Biochemist: The site on HpxZ, an oxalurate catabolism protein, mixes exposed hydrophobic side chains with polar loops, lysines and arginines. How does a minibinder cover the greasy parts without stranding polar groups that give up their water?

The target is: MEINLPEVLAEVIAVFEQYEKALISNDVAVLDQLFWQSPHTIRYGATENLYGYDAIVKFRASRSAIGLDRILKNTVITTYGRDFATANTEFVRANKTGRQSQTWMRTSDGWRVVAAHVSSI

The 71-residue starting binder is: SMSKLEKLLSKAESATSTIMEYLEYAIYLAKSSMDEGSEKDKENLKALKAALKSTEKTYASVVKASKIASQ

The predicted pose of the binder on its target:
């Protein structure tokens, strides 16, 4: 299995940056597009457990648009072959330290998040 | 090093952000279980949204105070 092929890694870095830009600006349309539209997609958030794409979209519609700015630290993106990747980062938001793990898969429509986990420490 | 005032304001910022997180999820749950014919459910959702708005205002004020204290 090829790890961190330069062209594949560059693709995942680009979608990770698109996600971060959309997150801090509360661009709900882009955030929804970046998640895989499937009942198998899961997002665990600070307080919420969201099973399936529909739940993720519905929750995002209820989210406050303020206090979303964050600073990322120690971001690690790793690609495995051409169609699978993980993105892991620490962050500080509202003076709280947290971590986020994302699992990305290449689909016929591009890279999509299939699982995500955010926690505070 | 941070002053005692700065440390207290940092804790207040974190706490109000956490309250917003709880209210966001509570609104989601209330919408998900809502009986559209129920006035009780409509009143509950309205109260939760109002609580979120009030917490947003508090959060913004704490951030402003924190910036002033760090100058």
């Amino acid at each position: 299995m090829e790890i961190n092929l330069p062209e594949v890694l560059a693709e995942v870095i680009a979608v990770f940056e698109q996600y971060e830009k959309a997150l801090i600006s509360n661009d709900v349309a882009v955030l929804d597009q970046l998640f895989w539209q499937s009942p198998h997609t899961i997002r665990y958030g600070a307080t919420e457990n969201l099973y399936g794409y529909d739940a993720i979209v519905k929750f995002r519609a209820s989210r406050s648009a303020i206090g979303l700015d964050r600073i990322l630290k120690n971001t690690v993106i790793t690609t495995y072959g051409r169609d699978f990747a993980t993105a892991n980062t620490e962050f500080v938001r509202a003076n709280k330290t947290g971590r986020q793990s994302q699992t990305w898969m290449r689909t016929s429509d591009g890279w999509r998040v299939v699982a995500a986990h955010v926690s505070s420490i | 090093s941070m002053s005692k005032l700065e440390k207290l304001l940092s804790k207040a910022e974190s706490a109000t952000s956490t309250i917003m997180e709880y209210l966001e999820y509570a609104i989601y749950l209330a919408k998900s279980s809502m009986d559209e014919g129920s006035e009780k459910d409509k009143e509950n959702l309205k109260a939760l949204k109002a609580a979120l708005k009030s917490t947003e205002k508090t959060y913004a004020s704490v951030v402003k105070a924190s910036k002033i204290a760090s100058q």

Structural biologist: It presents two helices, the first making most of the contacts. Every structure and outcome here is a computed view of the interface, with nothing measured in a lab.

Biochemist: Suppose the binder carries M20Q/Y25K. Is binding predicted to drop?

Structural biologist: Yes, sharply. In the starting binder, Met20 rests on the target's Ile66, and Tyr25 on its Thr47, Glu48 and Phe59. The mutant has no reliable placement, perhaps because polar side chains cover those surfaces poorly.

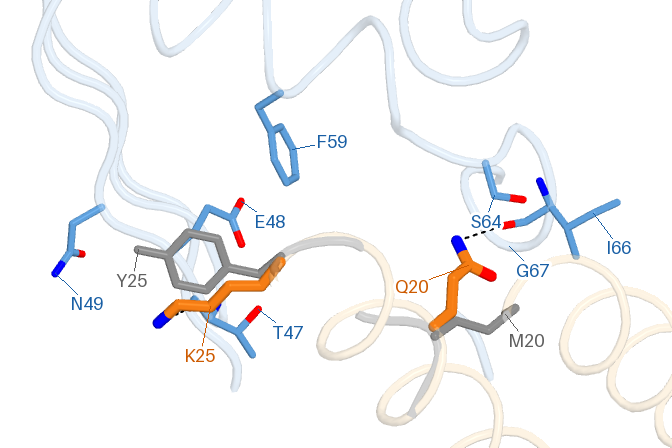
M20Q/Y25K near target Thr47, Phe59 and Ile66, with old side chains gray, new ones orange and target residues blue. The close-ups each come from a single predicted structure, whose polar contacts are dashed; the description keeps to bonds found in a majority of the models.

Biochemist: What is the expected outcome of E24W/Y28V?

Structural biologist: Much weaker binding is predicted. The binder's Glu24 lies against target Phe59, Arg63 and Ser64, hydrogen bonding to the Ser64 backbone, while Tyr28 covers target Leu50, Lys58 and Phe59. Tryptophan may crowd the loop and valine fall short, but the mutant's position is too uncertain to tell.

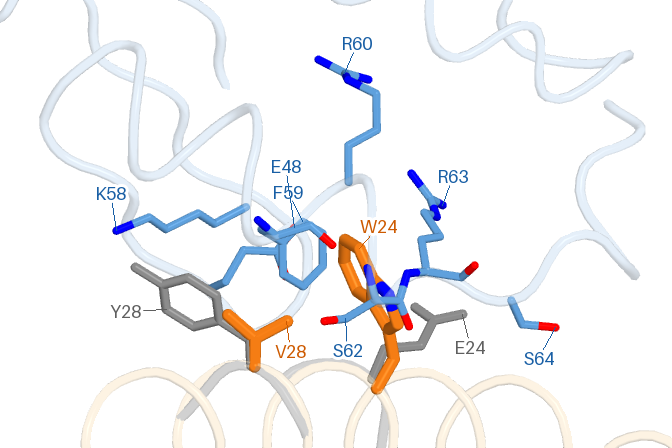
E24W/Y28V overlaid on the earlier pose, near target Lys58, Phe59 and Ser64.

Biochemist: Does S10Y/L52S improve affinity?

Structural biologist: No, predicted affinity drops. Tyr10 leans on the target's Asn95, which Ser10 only grazes, but shrinking Leu52 on the second helix gives up its contact with target Ser64. That loss may outweigh the gain.

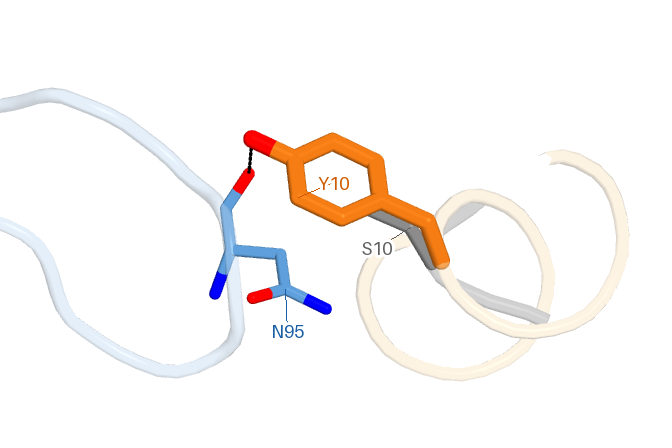
S10Y beside target Asn95.

Biochemist: Would you class binding with E13I/Y28F as increased, decreased or unchanged?

Structural biologist: About unchanged in the prediction, so neither mutation is kept. Ile13 retains Glu13's contact with target Ala94 and loses its hydrogen bond to Asn95, though the binder's Ser10 now makes one. Phe28 keeps the tyrosine's partners and adds target Ala55, suggesting the hydroxyl is dispensable.

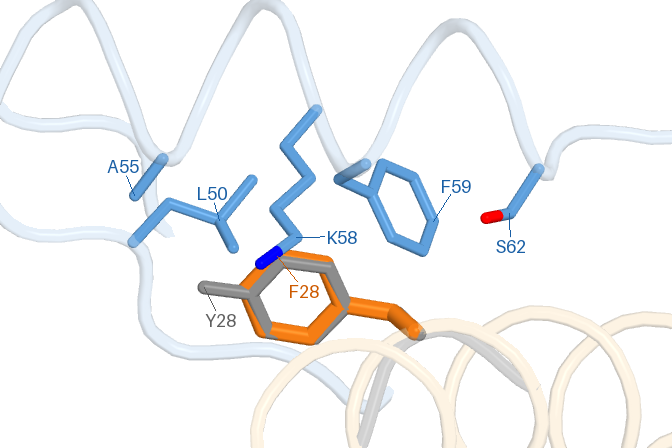
Y28F among target Leu50, Ala55, Lys58 and Phe59.

Biochemist: Which binds more tightly, E21H/Y59Q or the best design so far?

Structural biologist: The best design so far, by a wide predicted margin. Its Glu21 forms a salt bridge with target Lys96 and a backbone hydrogen bond to Thr47, and its Tyr59 spans target Ile66, Gly67 and Ala94. Losing either the charge or the ring could explain why the mutant finds no convincing pose.

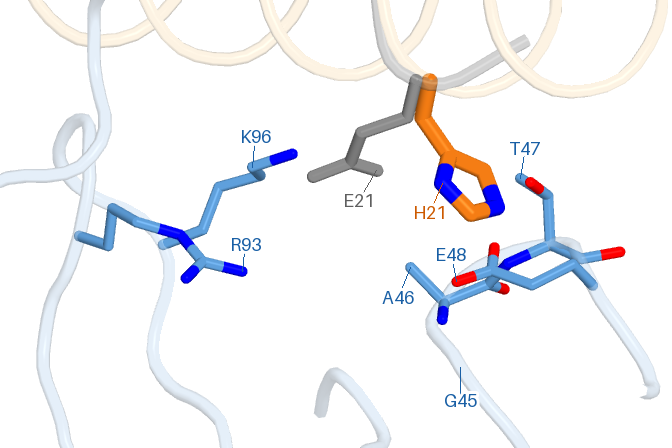
E21H overlaid on the earlier pose, near target Thr47 and Lys96.

Biochemist: Is E13I/Y28L an improvement or a regression?

Structural biologist: A large predicted regression. Ile13 touches target Ala94 and Asn95, but Leu28 reaches only Lys58 and Phe59, missing Leu50, and the binder's Tyr25 loses Phe59. This mutant differs from E13I/Y28F only at position 28, so leucine is responsible. The patch seems to need an aromatic ring's breadth.

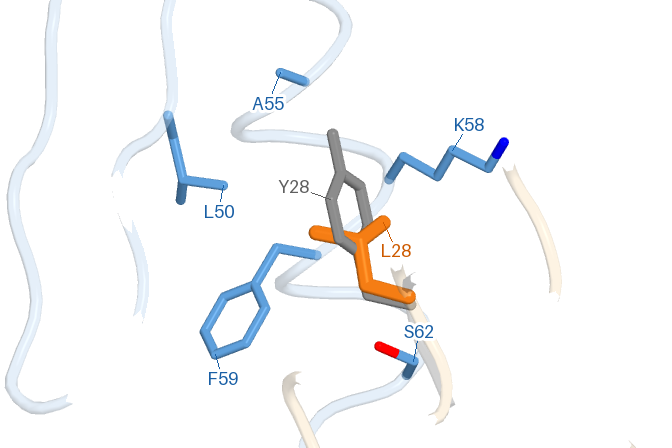
Y28L near target Leu50, Lys58 and Phe59.

Biochemist: With Y25W/Y28F, is binding predicted to fall?

Structural biologist: Yes, it is predicted to fall. Both new rings keep the tyrosines' partners, although the binder's Glu24 no longer packs against target Ser64. Since Phe28 is tolerated alongside Ile13, I suspect the bulkier Trp25, but the contacts explain little.

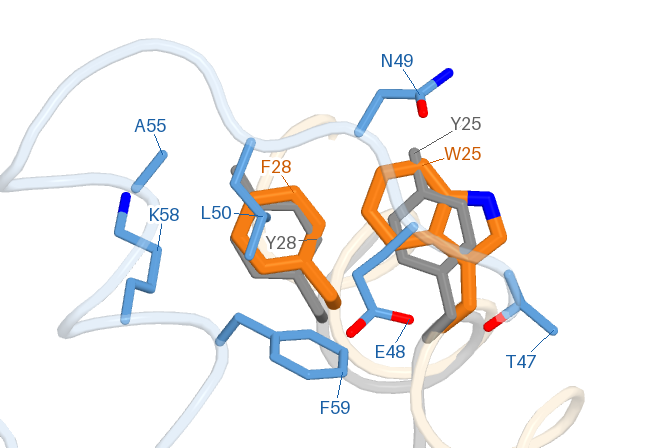
Y25W/Y28F against target Thr47, Glu48, Leu50 and Phe59.

Biochemist: What should we expect from E13R/E24Q?

Structural biologist: Binding is expected to stay about level, and the starting design stays. Arg13 trades the hydrogen bond with target Asn95 for a salt bridge with Asp69. The binder's Ser10 picks up Asn95, while Ser17 loses its hydrogen bond to target Lys96. Gln24 reproduces the glutamate's contacts, so a charge there appears unnecessary.

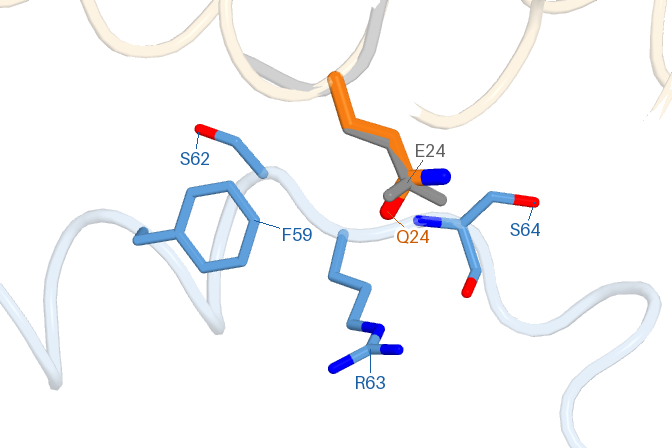
E24Q beside target Phe59, Arg63 and Ser64.

Biochemist: Is affinity any better with E24R/E56K?

Structural biologist: No, modelled affinity falls steeply, and the binder has no dependable position. Both original glutamates hydrogen bond to target Ser64, and Glu56 also touches Ile66. Long cationic side chains may fit that loop badly, particularly with the target's Arg63 nearby.

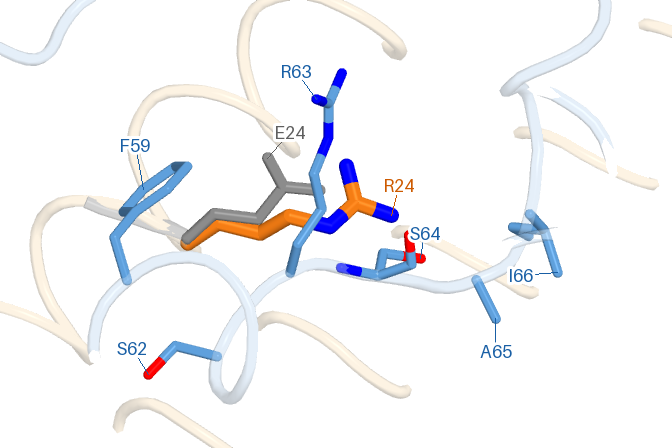
E24R overlaid on the earlier pose, near target Arg63, Ser64 and Ile66.

Biochemist: How would you classify the effect of E21Q/E24T on binding?

Structural biologist: Greatly decreased in the prediction, with no trustworthy pose. Glutamine cannot reproduce Glu21's salt bridge to target Lys96, and threonine's branch next to the backbone may sit awkwardly against the Ser64 loop. The two effects cannot be separated.

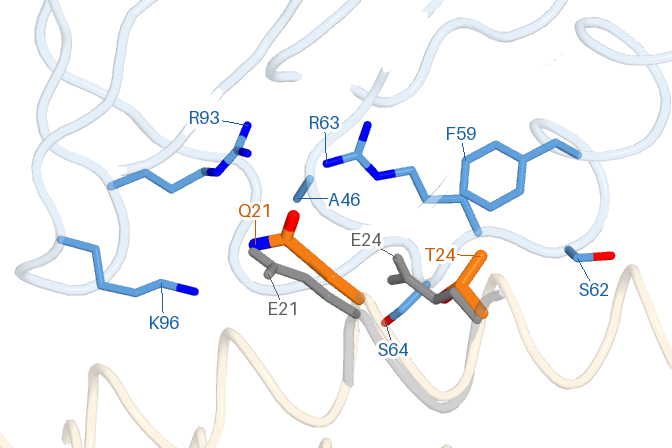
E21Q/E24T overlaid on the earlier pose, near target Phe59, Ser64 and Lys96.

Biochemist: Compare E13I/S17F with the best design so far. Which binds more tightly?

Structural biologist: E13I/S17F is predicted to, and both mutations are carried forward. In place of Ser17's hydrogen bond to target Lys96, Phe17 lies across Gly67, Arg93 and Ala94. Ile13 stays on Ala94, and Ser10 bonds to Asn95. Glycine and alanine leave room for a ring to approach closely, which may explain the gain, though Phe17 is never seen without Ile13.

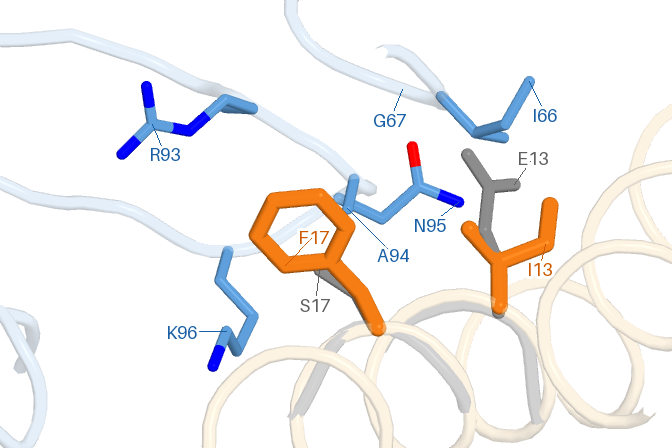
E13I/S17F near target Gly67, Arg93, Ala94 and Asn95.

Biochemist: On that background, is E21D/I27Y a step forward or back?

Structural biologist: A predicted step back. Asp21 keeps the backbone hydrogen bond to target Thr47 but loses the Lys96 salt bridge, plausibly because it is one methylene shorter. Tyr27 touches target Ser62 just as isoleucine does, and the binder's Leu52 comes off Ser64.

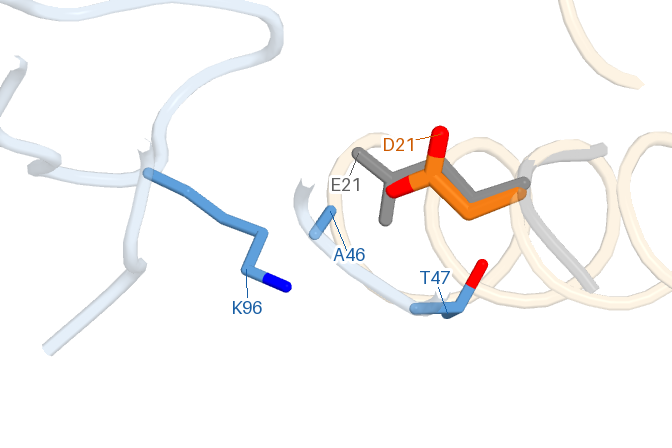
E21D near target Thr47 and Lys96.

Biochemist: Assume Y22A/L52H. Is binding predicted to weaken?

Structural biologist: Yes, it is predicted to weaken. Ala22 hardly reaches target Thr47, where the tyrosine rests. His52 preserves the leucine's contact with Ser64, but the binder's Met20 loses Ile66. Thinner packing at both places is a reasonable explanation.

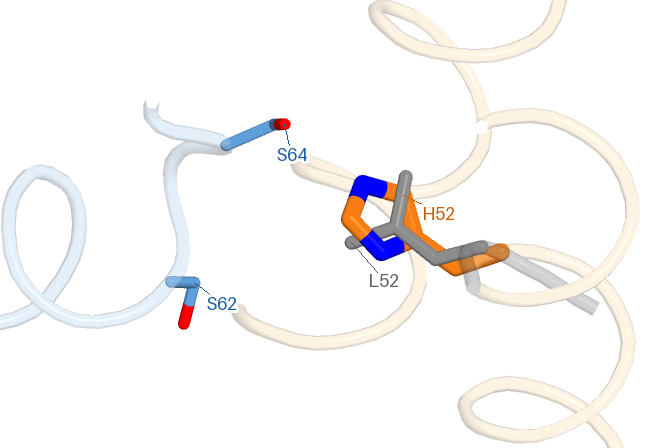
L52H beside target Ser62 and Ser64.

Biochemist: What is the likely result of Y22R/E24R?

Structural biologist: Binding is predicted to be far weaker. Arg22 only brushes target Thr47. Arg24 hydrogen bonds to the Ile66 backbone but abandons Phe59, Arg63 and Ser64, and the binder's Leu52 also leaves Ser64. The new bond seems poor compensation for all that.

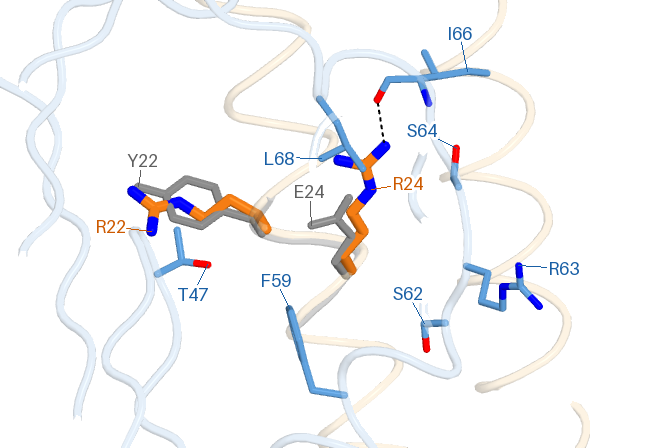
Y22R/E24R near target Thr47, Phe59, Ser64 and Ile66.

Biochemist: Can E24Y/E56Q raise affinity?

Structural biologist: No, computed affinity declines. Tyr24 still meets target Phe59 and Arg63 and hydrogen bonds to Ser64, though no longer to its backbone. Gln56 keeps the glutamate's contacts. Elsewhere the binder's Leu52 loses Ser64 and Tyr59 loses Ala94, so the large ring may be nudging the second helix away.

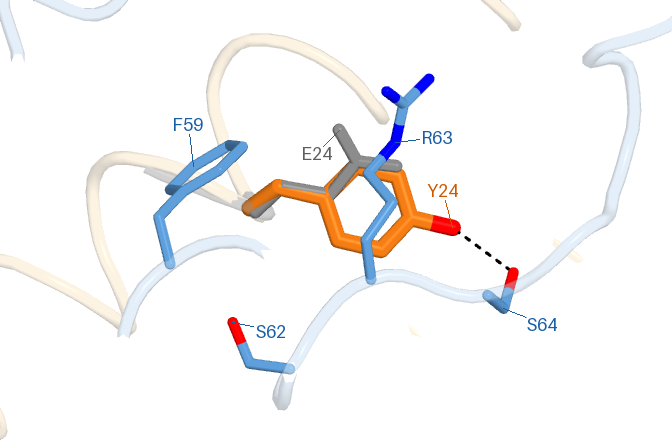
E24Y beside target Phe59, Arg63 and Ser64.

Biochemist: Is binding increased, decreased or unchanged with E24S/A60L?

Structural biologist: Increased, by prediction, making this the best design so far. Ser24 sheds the glutamate's packing but keeps the hydrogen bond to the target's Ser64 backbone. Leu60 reaches target Ile66, where alanine has no lasting contact, although Tyr59 slips off Ala94. A compact polar group at the loop and extra hydrophobic cover could both help, and neither is isolated.

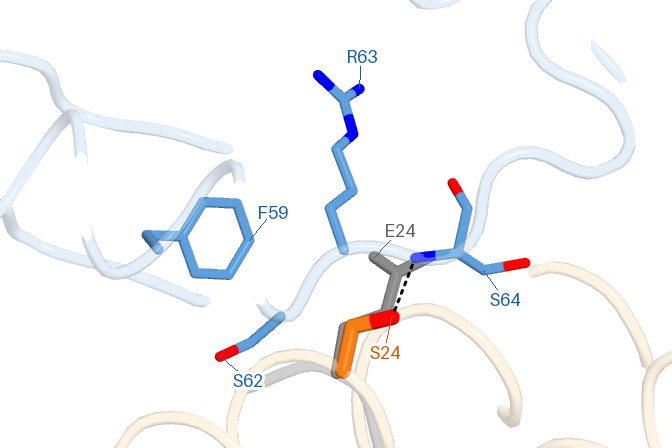
E24S beside target Phe59, Arg63 and Ser64.

Biochemist: Between that design and its S14D/S32W mutant, which binds more tightly?

Structural biologist: The best design so far, according to the prediction. Asp14 adds a salt bridge to the serine's contact with target Lys96, and Trp32 reaches Lys58, which Ser32 does not hold. The binder's Ile27, however, loses target Ser62. Exposed salt bridges often barely repay their desolvation, but these contacts do not clearly account for the decline.

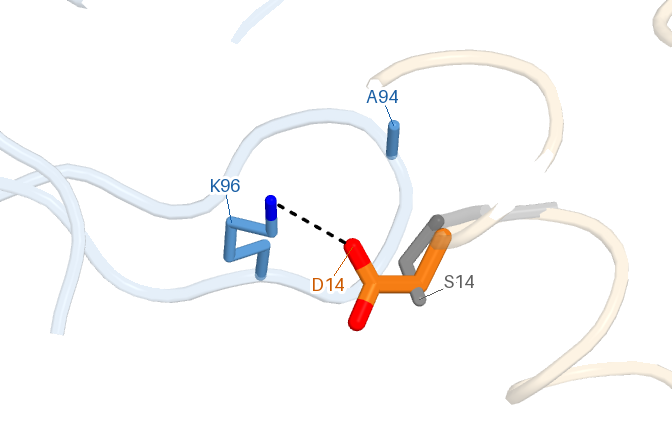
S14D near target Ala94 and Lys96.

Biochemist: Does S10K/E56A count as an improvement or a regression?

Structural biologist: A severe predicted regression, with the binder's placement unresolved. The mutations remove Ser10's hydroxyl, which bonds to target Asn95, and Glu56's carboxylate, which bonds to Ser64. Alanine also offers Ile66 little surface. Either end of the interface could be the cause.

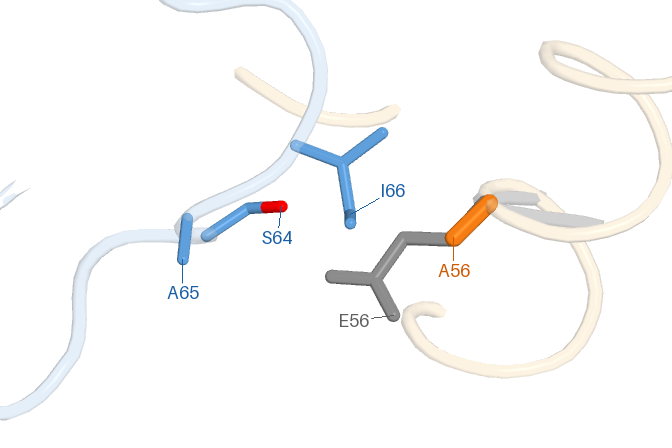
E56A overlaid on the earlier pose, near target Ser64, Ala65 and Ile66.

Biochemist: If E56Q/L60H is introduced, is binding predicted to drop?

Structural biologist: Yes, it is predicted to drop. Gln56 still bonds to target Ser64, and both new residues touch Ile66, so the contacts alone don't explain it. Histidine may be too polar a partner for isoleucine, or Glu56's charge may matter, since both mutants carrying Gln56 fare worse.

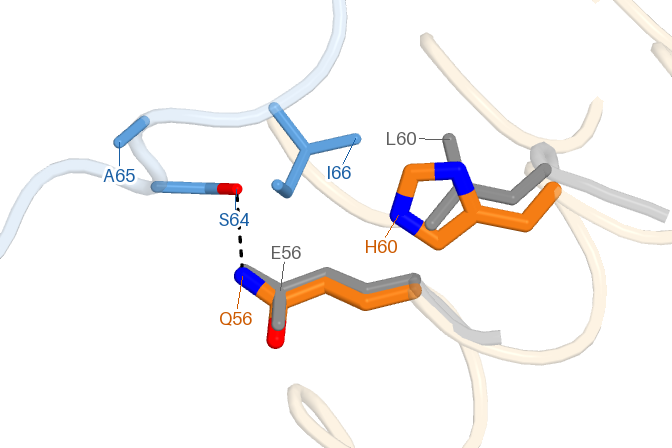
E56Q/L60H beside target Ser64, Ala65 and Ile66.

Biochemist: Which design comes out best overall?

Structural biologist: The one carrying E13I/S17F/E24S/A60L. It is predicted to bind far better than the start, with a confidently modelled interface.

Its sequence is: SMSKLEKLLSKAISATFTIMEYLSYAIYLAKSSMDEGSEKDKENLKALKAALKSTEKTYLSVVKASKIASQ

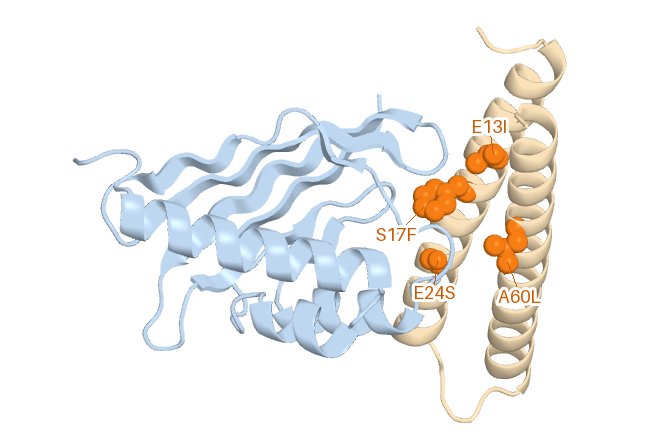
The whole final complex, with the target pale blue, the binder pale orange and the side chains that differ from the start as orange spheres.

Biochemist: So what does this target want from a binder?

Structural biologist: The predictions favor hydrophobic cover in three places, though paired mutations leave most individual roles inferred. The binder's Tyr25 and an aromatic ring at 28 cover the region around target Phe59, with Tyr22 alongside on Thr47. Ile13 and Phe17 gather around target Ala94. Met20, Tyr59 and Leu60 surround target Ile66.

Between these, they favor well-fitted polar groups: the binder's Ser24 and Glu56 bonding to target Ser64, with Leu52 packed beside them, Lys31 bonding to Ser62, and Ser10 to Asn95. Glu21 is worth retaining because every mutant replacing it fares worse, although its Lys96 salt bridge is not evident in the final model.

They disfavor leucine or valine at 28, and mutants with arginine, large rings or threonine at 24. They also argue against changing Glu56 or swapping the hydrophobic residues that cover the target for small or polar ones.